A minibinder for a Flavobacteriaceae response regulator receiver

A phenylalanine juts from a helix of the target, a response regulator receiver from Flavobacteriaceae, in a largely hydrophobic patch that extends to a nearby loop. Here we follow variants of a 92-residue minibinder that covers this patch. All structures and binding effects come from computation, not measurement.

Target sequence: MKTVNSIYIVDDDPITVFGISKMLGCLVECDDITSFQNGKEALDDIHNRLTSKKGLPDVIFLDINMPILDGWGFLEEFLKLDIPKKIRINIVTSSIDPADYEKWLRYKKTTHHFIDYKNKPIFKIEAQDIEHIDLAS

Starting binder: MKVSGEHFLDLMEEVLTEHAESDEDLQAARDARRETSEFFAEGILPPRLSVDEAIRLFMYMASIALPKQFDAALATFKRRIKVLARRVARNQ

A model of the two together, with the target as the first chain:
């Protein structure tokens, strides 16, 4: 069983949060799976972890369509932070808008973090989805 | 149009049990109901579910409980949750 220190699930749909949490429990040993209903709460927690002993997430599951601060708003602010650690961000969305796909491609090119794009519903999480291989770079 | 968590739990276990092909499958159906019931009680899941929410929740639980029978179980659940939701709406 793979060990991951911290995982964020940022999604305002409690069914999706439950489903991802349940699948992660089958795949990974992680004592810190934390969920947020919008980008603002997730971003606030990132800022809190930057000033505390609690480590940053290794993997973020990120919905696009959320109230208050949506997934693109979260991602824009998150990528401005100077975080040397490579974090895997799995965008999980029901969007069929090509503009969202093009945004993903643009962000993916501008950061050292891993950013993947997946359509909902996802009912299988694979080892690749929780992998953050370039720890030593 | 929504159904209660208890209506969902009853239907999910019924469908999973009907598609079980072994004692392990029967135990998985019971485990799925128990685990999901705990999440309703803890407030993690909404106390009432739309048809779409119920289908998605069932997909997650069936993929774990009965991966081999997933497609058949899902088809049965989709059919029955629609009937259940109409019955609940009629009794308002």
């Amino acid at each position: 069983m793979k060990t991951v220190n911290s995982i964020y699930i940022v999604d305002d749909d409690p069914i999706t949060v439950f489903g991802i949490s349940k699948m992660l429990g089958c795949l990974v040993e992680c004592d810190d799976i934390t969920s947020f209903q919008n980008g603002k709460e997730a971003l606030d927690d990132i800022h809190n972890r930057l000033t505390s002993k609690k480590g940053l997430p290794d993997v973020i599951f990120l919905d696009i369509n959320m109230p208050i601060l949506d997934g693109w708003g979260f991602l824009e602010e998150f990528l401005k932070l100077d975080i040397p650690k490579k974090i895997r961000i799995n965008i999980v969305t029901s969007s069929i808008d090509p503009a969202d796909y093009e945004k993903w491609l643009r962000y993916k090119k501008t950061t050292h973090h891993f950013i993947d794009y997946k359509n909902k519903p996802i009912f299988k999480i694979e080892a690749q989805d929780i992998e953050h291989i370039d720890l030593a770079s | 149009m929504k159904v209660s968590g208890e209506h969902f739990l009853d239907l999910m276990e019924e469908v999973l049990t009907e598609h079980a092909e072994s004692d392990e499958d029967l135990q998985a159906a019971r485990d799925a109901r128990r685990e999901t019931s705990e999440f309703f009680a803890e407030g993690i899941l909404p106390p009432r579910l739309s048809v779409d929410e119920a289908i998605r929740l069932f997909m997650y639980m069936a993929s774990i409980a009965l991966p081999k029978q997933f497609d058949a179980a899902l088809a049965t659940f989709k059919r029955r949750i629609k009937v259940l939701a109409r019955r609940v709406a009629r009794n308002q």

The phenylalanine is target F18, initially met by binder F39, L45, L57 and M61. The binder's third helix also reaches the target loop around F123, while binder E35 and R56 form salt bridges with target K22 and D13, respectively. Each variant is made from, and compared with, the best design so far, called the parent.

We try I44L, and binding to the target rises in the model. Either side chain at this loop position only grazes target P14. The benefit may be indirect: binder T36 gains contact with target F18, L45 takes over from P46 against target I15, and binder E53 no longer sits close to the like-charged target D13. L44 is kept.

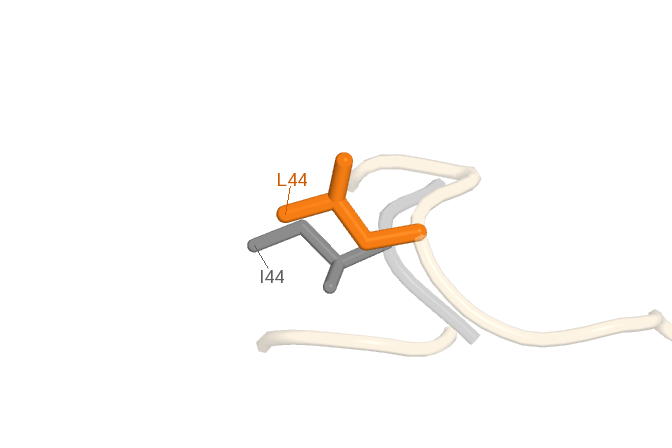
Binder I44L, with no target residue near enough to draw; close-ups show old side chains gray, new ones orange and target residues blue. Each close-up shows one of several predicted models, with close polar atoms joined by dashes; the text follows the consensus of the predictions, so the two can differ.

Under I64L, predicted affinity holds steady. On the third helix, leucine keeps isoleucine's contact with target K22 and adds M23, but this exchange of similar hydrophobic side chains brings no clear gain. I64 stays.

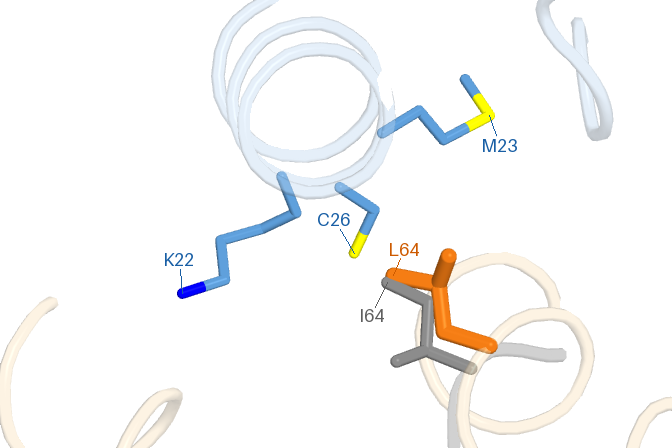
Binder I64L beside target K22, M23 and C26.

F39A improves predicted binding. Alanine on the second helix still touches target F18, although binder T36 loses that contact. A methyl group may fit beside the target's ring more comfortably than another ring does. A39 joins the parent.

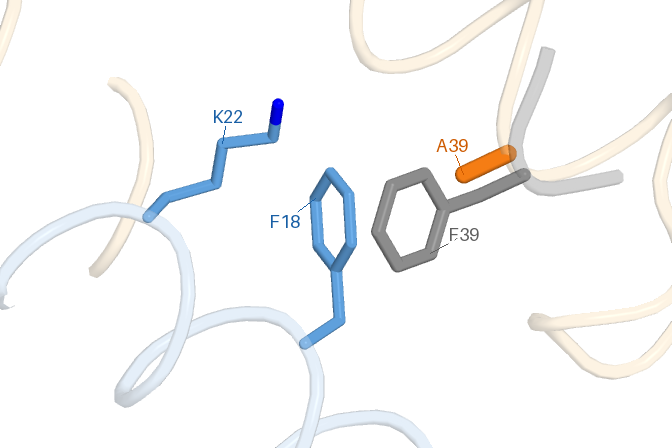
Binder F39A with target F18 and K22.

Put simply, E35I, A39V and L45I together make the modelled binder stick far less tightly. I35 lies against target K22 but cannot form a salt bridge, V39 still meets target F18, and I45 keeps target I15 while losing F18. Either loss could matter, and the set is discarded.

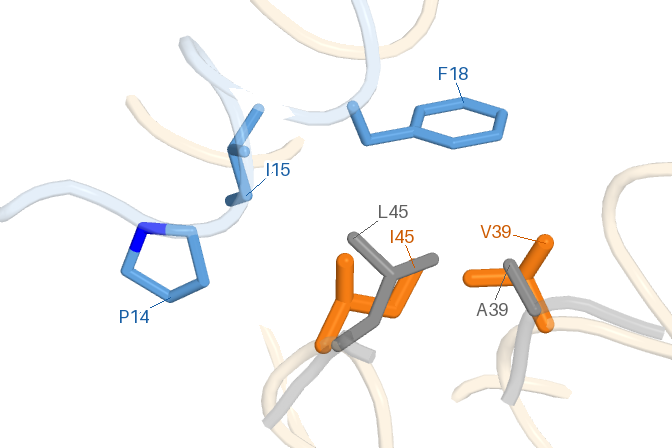
Binder L45I and A39V near target P14, I15 and F18.

With R56V, the binder is predicted to grip about the same. This third-helix position trades its salt bridge to target D13 for glancing contact with I15 and P121, suggesting that the bridge is dispensable. The parent is unchanged.

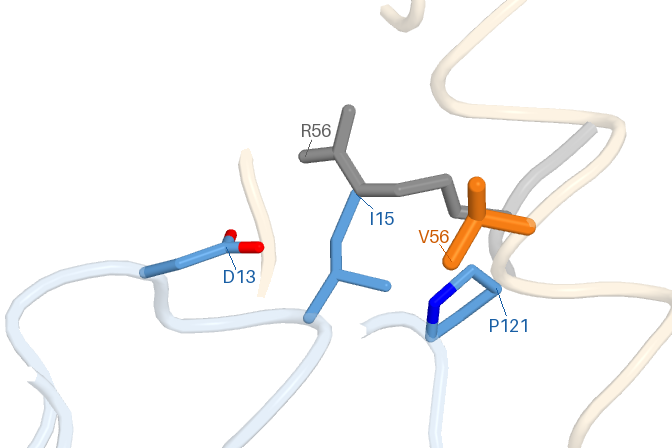
Binder R56V with target D13, I15 and P121.

The P46I variant is computed to engage the target about as strongly as the parent. The loop proline rests on target P14, whereas isoleucine finds no lasting contact. Binder L45 picks up P14, perhaps compensating. P46 stays.

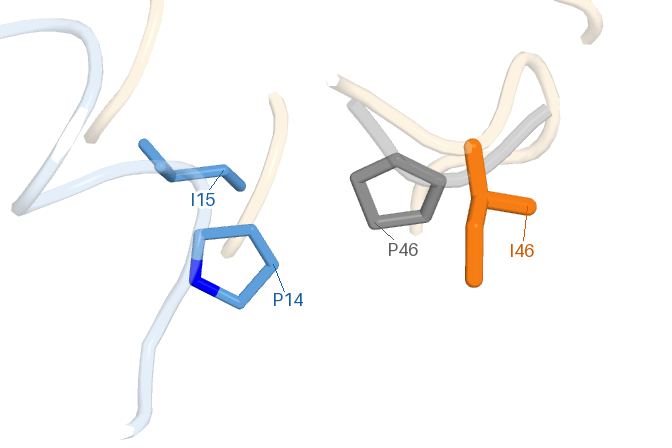
Binder P46I beside target P14 and I15.

We try E35D, and modelled binding holds steady. The shorter acid on the second helix preserves the salt bridge to target K22 and also nestles against it, so either length seems to serve. E35 remains.

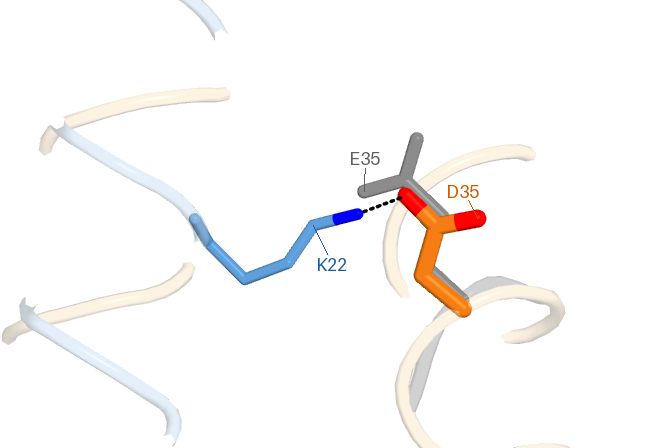
Binder E35D with target K22.

Under R56V and L74M, expected affinity stays level. V56 gives up the bridge to target D13 and leans on I15, while position 74, on the fourth helix, has no stable target contact before or after. Neither replacement is adopted.

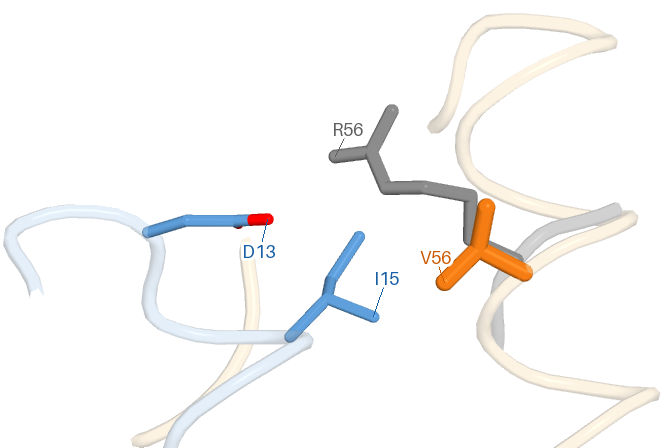
Binder R56V near target D13 and I15.

L45Y greatly weakens predicted binding. The loop leucine lies against target I15 and F18; with tyrosine, the model finds no reliable bound arrangement, so there are no new contacts to interpret. The larger, more polar ring may not fit. L45 is retained.

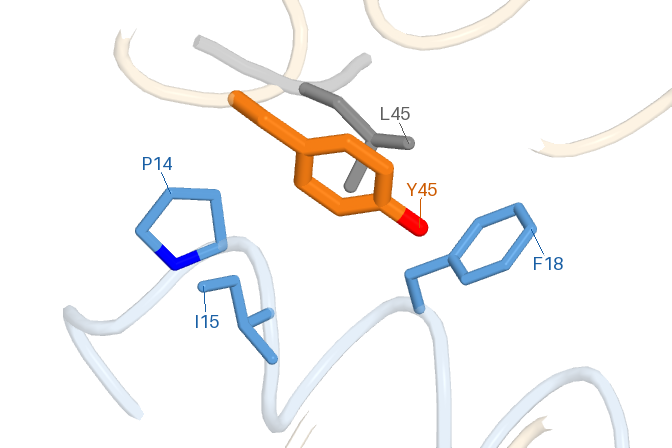
Binder L45Y with target P14, I15 and F18.

In short, Y60L makes the binder stick less tightly in the model. From the third helix, tyrosine spans target I15, T16, G19, M23, I122 and F123. Leucine reaches only F18 and G19, and binder I64 loses target M23. Linking the target's helix and loop seems to take a large side chain, and Y60 stays.

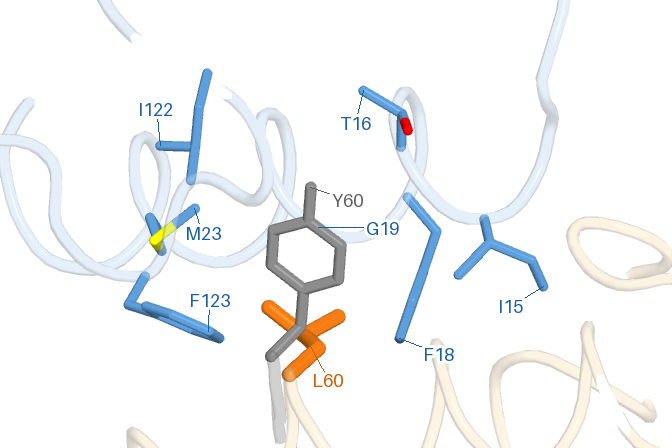
Binder Y60L among target I15, T16, F18, G19, M23, I122 and F123.

With E53Y, L57Y and Y60L, the predicted grip is far worse. In the parent's third helix, E53 touches target I15, and L57 touches I15 and F18. The variant cannot be placed on the target with confidence. Since Y60L alone costs less, the tyrosines probably add harm, perhaps by crowding. None is kept.

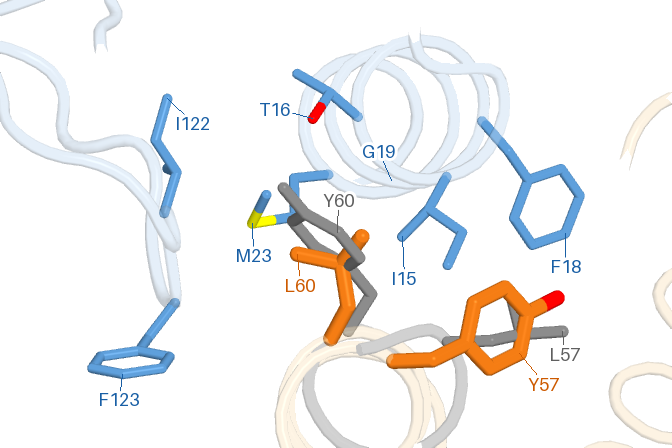
Binder Y60L and L57Y with target I15, T16, F18, G19, M23, I122 and F123.

The L49A variant is expected to engage the target much as the parent does. This strand leucine only brushes target I15, and alanine makes no persistent contact, so there appears to be little to lose. L49 remains.

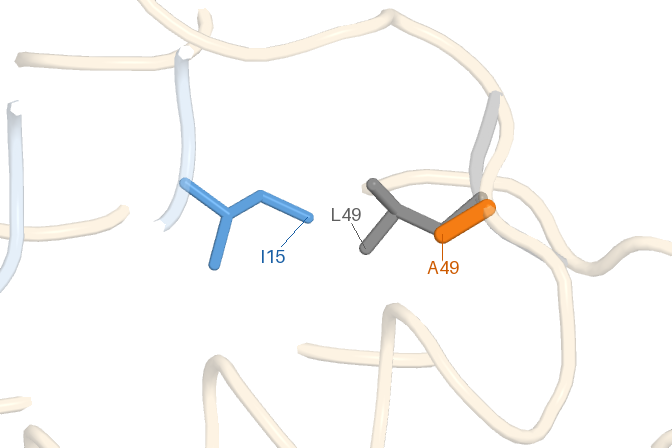
Binder L49A near target I15.

We try R56P, L57F and I64M, and computed binding drops sharply. P56 exchanges the bridge to target D13 for contact with P121. F57 still meets target I15 and F18, and M64 still meets K22 and M23, but binder E53 leaves I15. Proline may distort the third helix, though its effect is not isolated. The parent stands.

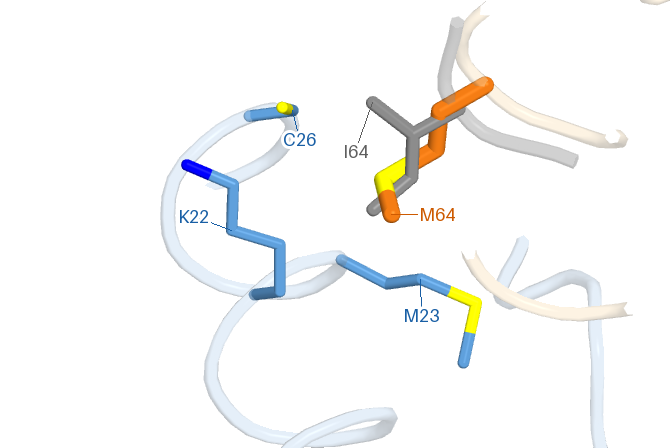
Binder I64M beside target K22, M23 and C26.

Under F70T, modelled affinity is about unchanged. The fourth-helix ring rests on target F123, and threonine lets that contact go. Binder R56 gains contact with target I15, which may offset the loss. F70 stays.

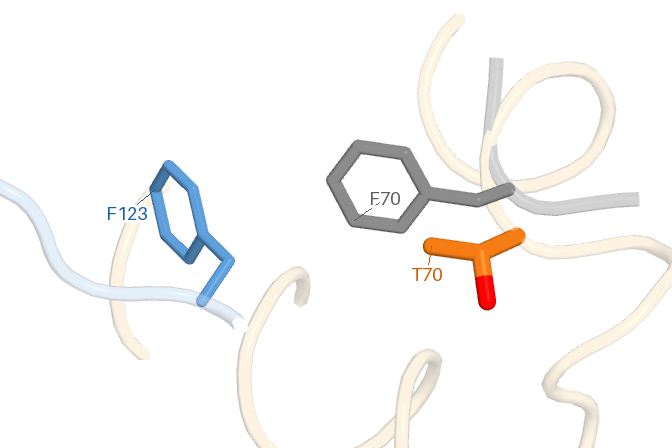
Binder F70T with target F123.

M59G with L74M improves predicted binding. On the third helix, M59 covers target P121 and F123, whereas glycine only skims F123, which binder M74 now reaches. M74 makes no such contact in the earlier variant that retains M59, so glycine may be making room for it. Both are carried forward.

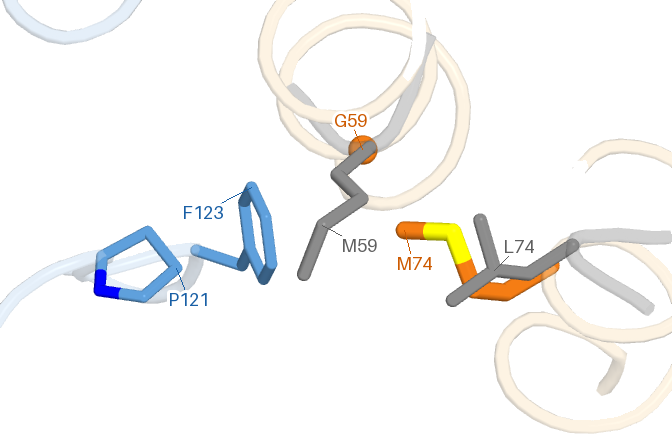
Binder M59G and L74M near target P121 and F123.

Put simply, R56V, Y60W and A72S make the modelled binder stick more tightly. Compared with tyrosine, W60 gives up target I15 and T16, keeps G19, M23 and F123, and extends to I20, K124 and I125, also touching I122 and hydrogen-bonding to its backbone. V56 trades the D13 bridge for target I15 and F123, while position 72 stays off the interface. Tryptophan's broad ring is a plausible contributor, but it is never tested alone. All three are kept.

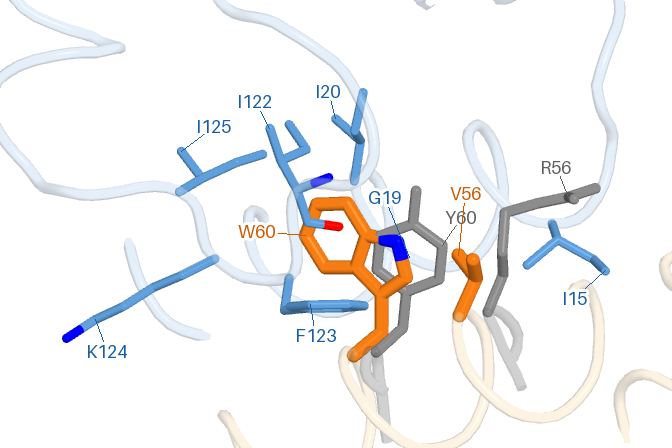
Binder Y60W and R56V among target I15, G19, I20, I122, F123, K124 and I125.

With T36L and G59W, the binder is predicted to grip far worse. Light touches become fuller contacts, L36 on target F18 and W59 on target P121 and F123. However, binder W60 loses its hydrogen bond and its reach to target K124 and I125, suggesting that the added bulk displaces it. Neither is kept.

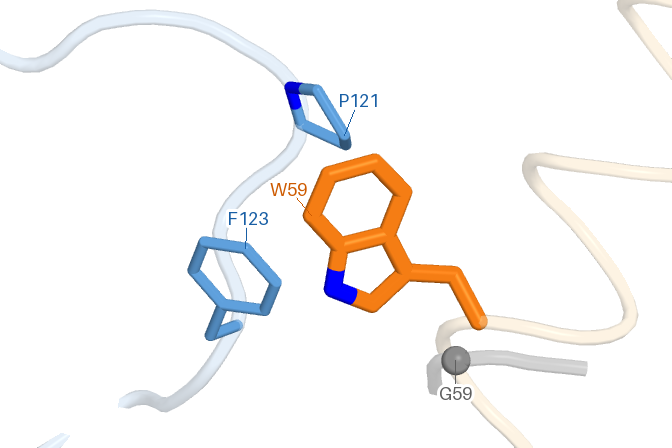
Binder G59W beside target P121 and F123.

The best design carries F39A, I44L, R56V, M59G, Y60W, A72S and L74M, and is predicted to bind far better than the start.

Final binder: MKVSGEHFLDLMEEVLTEHAESDEDLQAARDARRETSEAFAEGLLPPRLSVDEAIVLFGWMASIALPKQFDSAMATFKRRIKVLARRVARNQ

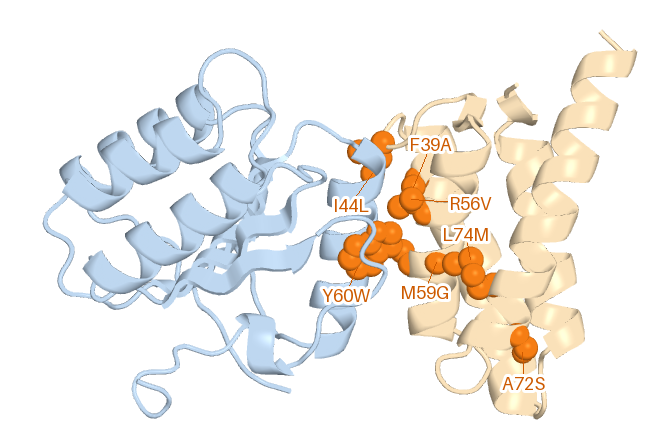
The final complex, with the target pale blue, the binder pale orange and side chains that differ from the start as orange spheres.

The predictions favor a mostly hydrophobic interface centered on the binder's third helix. Position 60 suits a large aromatic side chain that lies over target G19 and reaches the loop, with tryptophan able to hydrogen-bond to its backbone. Binder L45, L57, M61 and a small residue at 39 surround target F18, with leucine preferred at 44 nearby. Binder V56, F70 and M74 gather around target F123, with glycine at 59 apparently leaving them room. Beside target K22, either acid serves at binder position 35, and isoleucine or leucine at 64. The salt bridge to target D13 appears optional.

The predictions disfavor tyrosine at 45 and leucine at 60. Less certainly, because these changes appear only in combinations, they also argue against removing the charge at 35, proline at 56, aromatic rings at 57 and added bulk at 36 and 59 alongside W60.